Client: The target is a PRC-barrel domain-containing protein from a Candidatus Saccharibacteria bacterium.

Target sequence: MLLPIKRLLDAPIMSLQTGAELARTTSPIVDPRKMTIVAFYVEGKLLEASPSVLHVIDIRELSDIGMIIDDSDKLMSTDGLVRLQEVIGYDFEPIGVQVVDEQNHKYGKVSDYAIDPESYTIQQIYTEQSLIKSLSNVSNVIHRSQIISVTNEKIVVKSPTVPAEEVEATNLSRAFVNPFRTKPQQETMEK

Starting minibinder: MSEKEIEFQRRARELARLVEKGSISLEELEEKFEEIYKIVGDDEKLRNFAEMLFRYFEREIRKQ

Here is the predicted structure of the unmutated complex.
Amino acid sequence: MLLPIKRLLDAPIMSLQTGAELARTTSPIVDPRKMTIVAFYVEGKLLEASPSVLHVIDIRELSDIGMIIDDSDKLMSTDGLVRLQEVIGYDFEPIGVQVVDEQNHKYGKVSDYAIDPESYTIQQIYTEQSLIKSLSNVSNVIHRSQIISVTNEKIVVKSPTVPAEEVEATNLSRAFVNPFRTKPQQETMEK
Amino acid sequence: MSEKEIEFQRRARELARLVEKGSISLEELEEKFEEIYKIVGDDEKLRNFAEMLFRYFEREIRKQ
């Protein structure tokens, strides 16, 4: 069952130890190399750090109505979280990114996306055309398997003249042209 | 904190202990949550928390 990310914004985070609400999510932290949520920014009255984050490995239960974690010690600053700091450094936000095909035809901007709650992988991307469908009865849902490459400026998907293939998430990962690879002197695919 | 919220948290802590010890069956869990739903009534926040806890405890018991 996929969860739309907009249902996970401002979502309550409950303590398993106390049964109390500890915080609420504000925004996800997405790794563009894998199109996977690695953490959420969170806010709560009793949190000392700003910003505070919740790493997805610490989520005991994820649903469309909120999250369960062990207790407040899982809500921490980014200090010392070297892998998370690297992901934050990509400055990637999927919402608002332009979607194009291989011929650079525009398909609208990302308005929402849905994740697999077990792996936190982005499985579906919704465009602005999907949000306007009440006027034209048009659905524009892009499956993870259609994604060719991801940058801060655009998400490139397979051309509509070639039927999208059903692929597993691991095959999608291999199909990605990833501009965030760690070879700092390579400029051929980036500006 | 409301009386409903205090009672919910007390019951949640007790159930968490029983699930951790492997001392409760799925049938017993369902019975306990029927009681919790009555206690929380139409409080949407507490009903949502109860639903999340039930899903979590059910999954934990199935692992045992």

Consultant: All structures and binding changes here are predictions from a computational model, not measurements.

Client: The first step changes the binder's alanine 16 to valine and phenylalanine 49 to leucine. Ala16 grazes the target's Leu16, while Phe49 lies against its Pro12, Met14 and Glu21.

Consultant: The pair is expected to help and becomes the running best. Val16 packs against target Leu16, Leu49 keeps Met14 and Glu21, and binder Tyr56 gains a hydrogen bond to Arg60, though binder Lys45 loses its salt bridge to Glu21. The nonpolar fit may be snugger, but neither replacement can be credited alone.

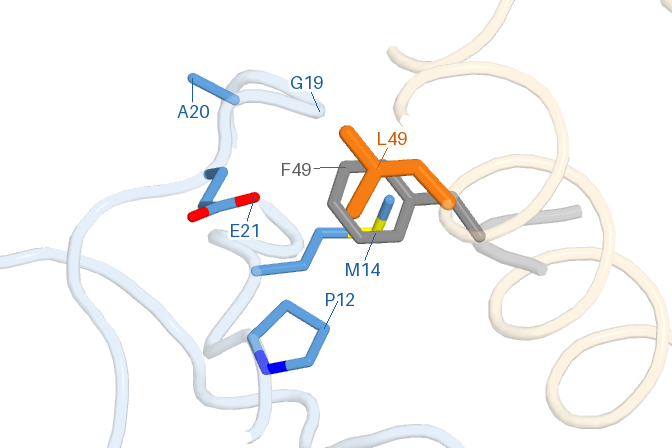
Phenylalanine 49 to leucine near Pro12, Met14 and Glu21, with the old side chain gray, the new orange and the target blue. In every panel, a dashed line is a polar contact in that particular model; the text goes by what most predictions agree on, which may be fewer bonds.

Client: What about alanine 12 to methionine with glutamate 51 to glutamine? The old residues brush target Gly19 and rest on Ile65, respectively.

Consultant: That is expected to hurt badly. Met12 presses against Gly19 and Gln51 stays on Ile65, so the contacts leave the loss unexplained.

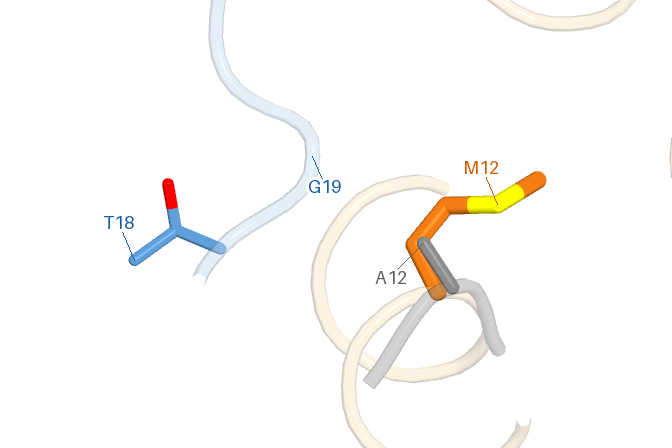
Alanine 12 to methionine beside target Thr18 and Gly19.

Client: And lysine 45 to proline? In the binder's third helix, Lys45 leans on target Glu21.

Consultant: This one is expected to help, and is carried forward. Pro45 has no lasting target contact, while binder Met52 gains Pro12 and Met14 and loses Ile68. Proline may steady the start of the helix.

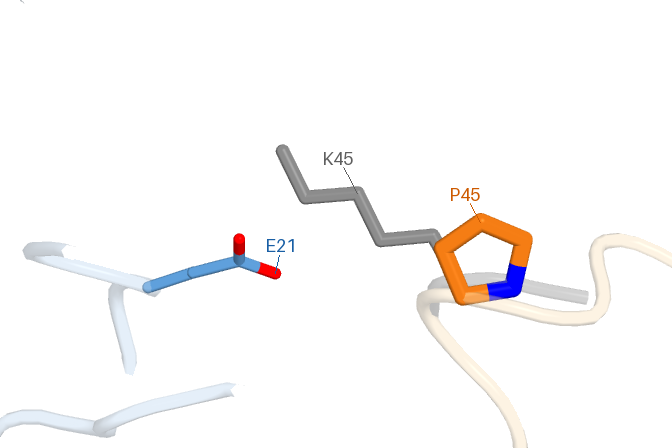
Lysine 45 to proline beside target Glu21.

Client: Tyrosine 37 to phenylalanine and glutamate 58 to alanine? Neither old residue steadily touches the target.

Consultant: Predicted binding hardly moves, and the running best stays. The new residues also make no contact, which probably explains it.

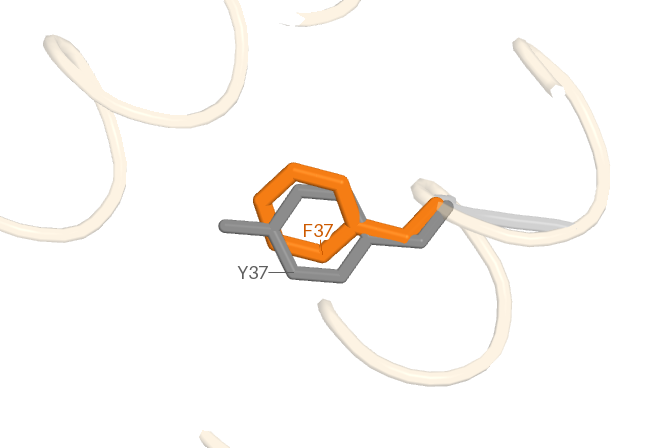
Tyrosine 37 to phenylalanine, with no target residue nearby.

Client: Take glutamate 31 to alanine with leucine 49 to asparagine. Glu31 is off the interface, and Leu49 meets target Met14 and Glu21.

Consultant: Expect these to hurt considerably. Asn49 keeps only Met14, and a new hydrogen bond from binder Asn48 to the Ile65 backbone does not compensate. A polar amide probably suits Met14 poorly, although Ala31 could contribute.

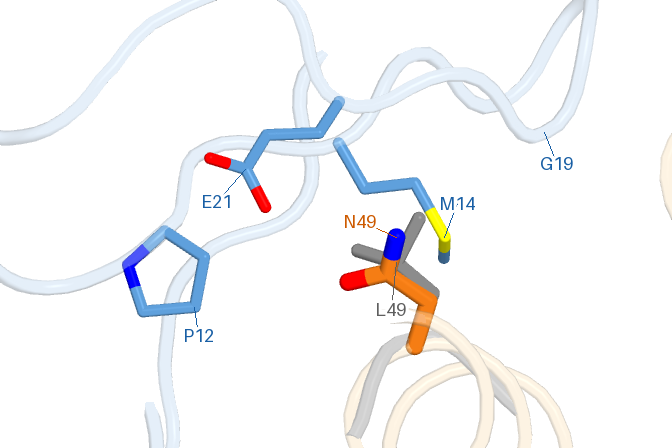
Leucine 49 to asparagine, overlaid near target Pro12, Met14 and Glu21.

Client: How about glutamine 9 to methionine, methionine 52 to threonine and tyrosine 56 to asparagine? Gln9 lies along the target's Thr18 to Ala20 loop. Met52 covers Pro12, Met14, Ile65, Gly66 and Met67, while Tyr56 touches Leu16, Glu61 and Ile68 and hydrogen bonds to Arg60.

Consultant: The trio is expected to hurt severely, and no reliable bound arrangement emerges. Shortening two central side chains plausibly uncovers the target's hydrophobic patch.

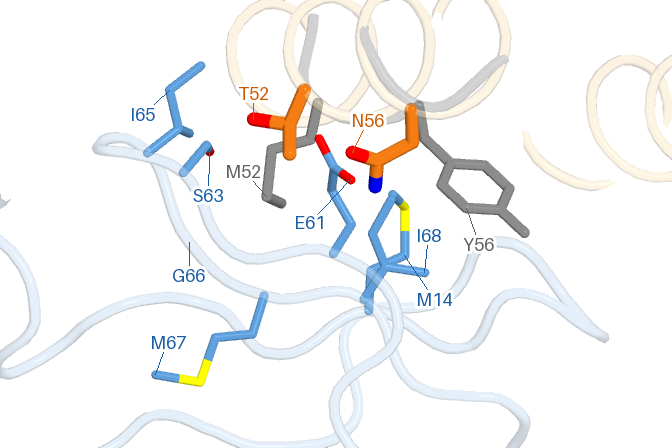
Methionine 52 to threonine and tyrosine 56 to asparagine, overlaid near target Met14, Ile65 and Ile68.

Client: From those same contacts, what of glutamine 9 to asparagine and methionine 52 to leucine?

Consultant: They are expected to hurt. Asn9 loses target Thr18, and Leu52 gains Ile68 but gives up Pro12 and Met14. Shorter reach at either position may be responsible.

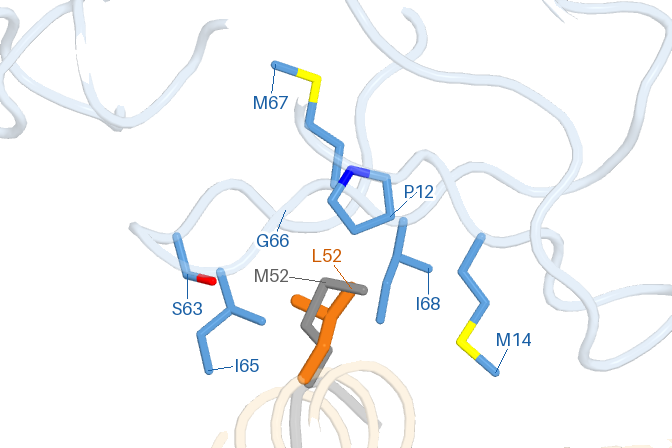
Methionine 52 to leucine near target Pro12, Met14, Ile65 and Ile68.

Client: Suppose the only replacement is leucine 49 to isoleucine, where Leu49 sits on target Met14 and Glu21.

Consultant: Even that is expected to hurt greatly, leaving the binder's placement uncertain. Isoleucine is equally greasy but branches nearer the backbone, so shape seems to matter.

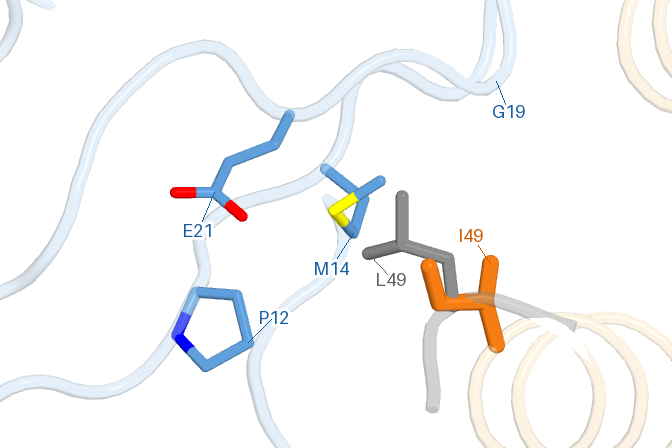
Leucine 49 to isoleucine near target Met14 and Glu21.

Client: And methionine 52 to tryptophan alone? Met52 stretches from target Pro12 and Met14 to Ile65, Gly66 and Met67.

Consultant: It is expected to hurt heavily, with no trustworthy complex predicted. The rigid double ring may not fit where a flexible chain does.

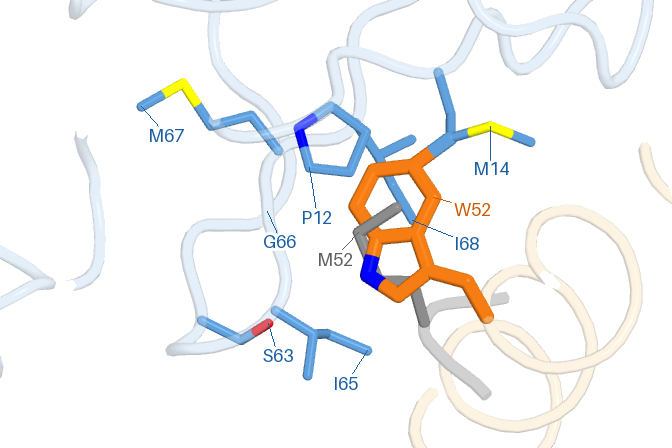
Methionine 52 to tryptophan near target Met14, Ile65 and Met67.

Client: Serine 23 to glutamate? Ser23 sits in a binder loop, clear of the target.

Consultant: The expected effect is neutral, so it is not kept. Glu23 presumably just faces solvent.

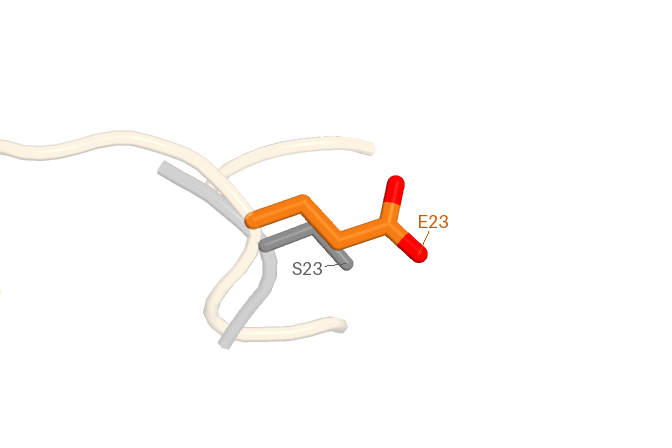
Serine 23 to glutamate, with no target residue nearby.

Client: This step combines asparagine 48 to threonine, phenylalanine 54 to histidine and phenylalanine 57 to leucine. Asn48 rests on target Ile65, Phe54 has no steady contact, and Phe57 skims Leu16.

Consultant: Together they are expected to help, giving a new running best. Thr48 stays on Ile65, while His54 and Leu57 are off the target. Binder Met52 regains Ile68, and Glu51 eases off Ile65. Threonine's methyl group may suit Ile65, but its share cannot be separated.

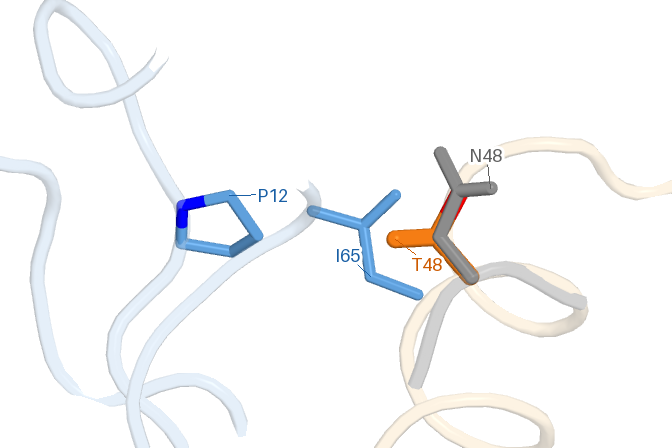
Asparagine 48 to threonine beside target Pro12 and Ile65.

Client: Then threonine 48 to serine, methionine 52 to histidine and tyrosine 56 to histidine? Thr48 touches target Ile65, Met52 spans Met14 and Ile65 through Ile68, and Tyr56 contacts Leu16, Arg60, Glu61 and Ile68.

Consultant: This set is expected to hurt sharply, and the model finds no convincing way to seat it. More polar side chains likely cover the hydrophobic patch poorly.

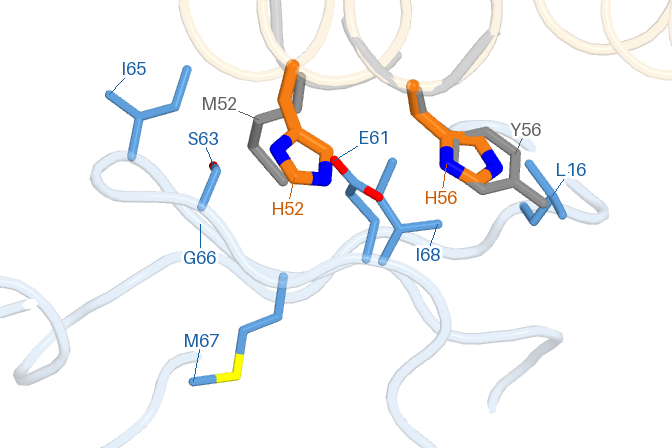
Methionine 52 and tyrosine 56 each to histidine, overlaid near target Leu16, Ile65 and Ile68.

Client: What about leucine 53 to isoleucine with tyrosine 56 to tryptophan? Leu53 lies on target Met14, and Tyr56 has the contacts just described.

Consultant: They are expected to hurt a great deal. Both keep their packing partners, but the hydrogen bond to target Arg60 disappears. Losing tyrosine's hydroxyl could matter, as could the altered branching at 53.

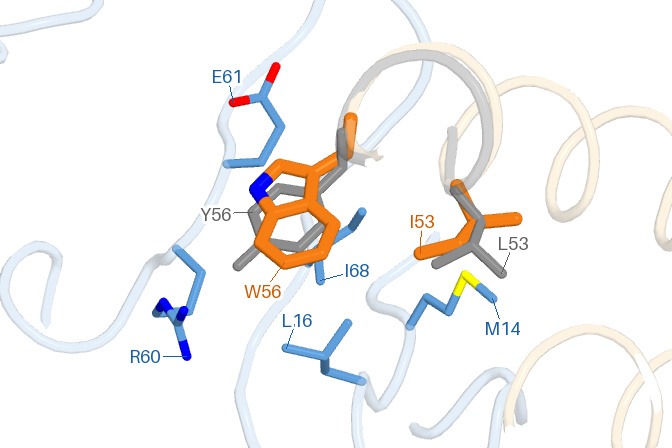
Tyrosine 56 to tryptophan and leucine 53 to isoleucine near target Met14, Leu16 and Arg60.

Client: Methionine 52 to phenylalanine by itself? Met52 still bridges target Met14 and Ile65 through Ile68.

Consultant: By the prediction, it should hurt substantially. Phe52 adds Glu61 and Ser63, and binder Arg55 hydrogen bonds to Ser63, but Met14 is lost to the ring. It apparently settles toward the patch's polar edge.

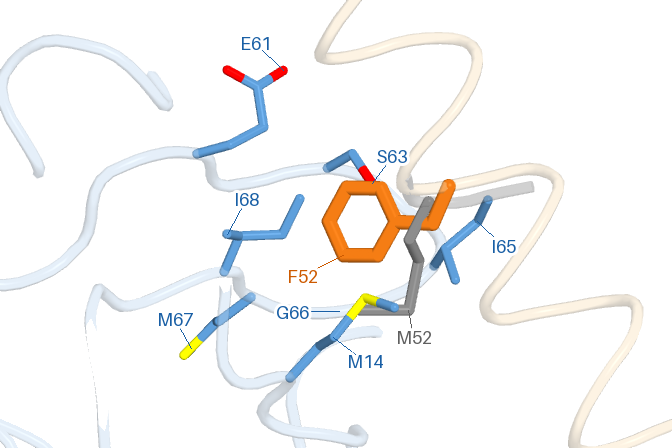
Methionine 52 to phenylalanine near target Met14, Glu61 and Ser63.

Client: And methionine 52 to serine, from the same position, with glutamate 51 to glutamine? Glu51 only brushes target Ile65.

Consultant: These are expected to hurt markedly too. Gln51 still brushes Ile65, Ser52 retains only Ile65, and binder Tyr56 loses its hydrogen bond to Arg60. Serine is probably too small, though Gln51 is never tested alone.

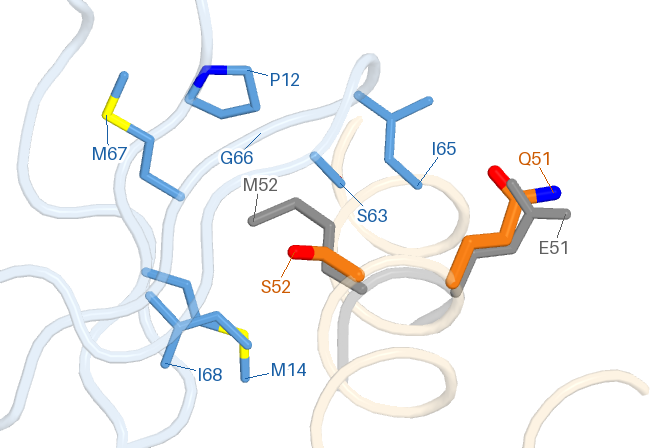
Methionine 52 to serine and glutamate 51 to glutamine near target Met14, Ile65 and Ile68.

Client: Consider alanine 12 to valine, leucine 49 to tyrosine and glutamate 51 to tyrosine. Ala12 and Glu51 lightly touch target Gly19 and Ile65, respectively, and Leu49 meets Met14 and Glu21.

Consultant: The step is expected to hurt by a wide margin. Tyr49 adds a hydrogen bond to Glu21, Tyr51 packs against Ile65, and Val12 grazes Leu16, Thr18 and Gly19. However, binder Arg13 leaves Thr18 and Arg55 leaves Ile65, suggesting that extra bulk disturbs the fit.

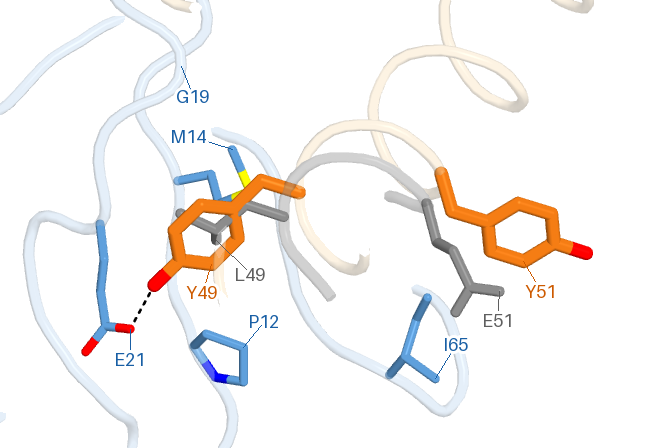
Leucine 49 and glutamate 51 each to tyrosine near target Met14, Glu21 and Ile65.

Client: Arginine 11 to glutamine and glutamate 60 to isoleucine? Neither binder residue holds a target contact.

Consultant: No real change is expected, and the running best stands. Binder Glu51 settles against Ile65, but both new residues remain off the interface.

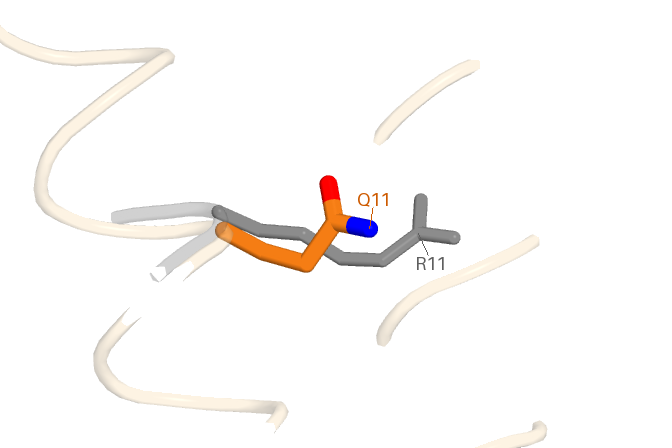
Arginine 11 to glutamine, with no target residue nearby.

Client: Which design comes out best overall?

Consultant: The one carrying Val16, Pro45, Thr48, Leu49, His54 and Leu57. It is predicted to bind far better than the start, with a confidently modelled interface.

Final sequence: MSEKEIEFQRRARELVRLVEKGSISLEELEEKFEEIYKIVGDDEPLRTLAEMLHRYLEREIRKQ

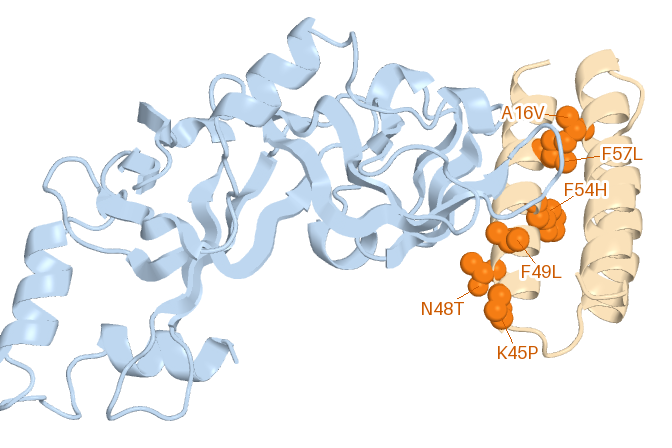
The final complex, with the target pale blue, the binder pale orange and changed side chains as orange spheres.

Client: So what does this target want?

Consultant: The predictions favor well-fitted nonpolar cover for its Met14, Leu16, Ile65 and Ile68. On the binder, that means flexible methionine at 52, leucines at 49 and 53, and tyrosine at 56, which also hydrogen bonds to target Arg60. Proline at 45 helps, while Val16 and Thr48 are favored as parts of combinations. Around the edge, binder Phe8, Gln9 and Arg13 line the target's Thr18 to Ala20 loop, and Arg55 and Arg59 form salt bridges with its Asp64 and Glu61.

The predictions argue against rings or short polar residues at 52 and isoleucine at 49. Combinations that enlarge Ala12, replace Tyr56 or put a polar group at 49 also fare poorly, so an added contact or hydrogen bond is no substitute for fit.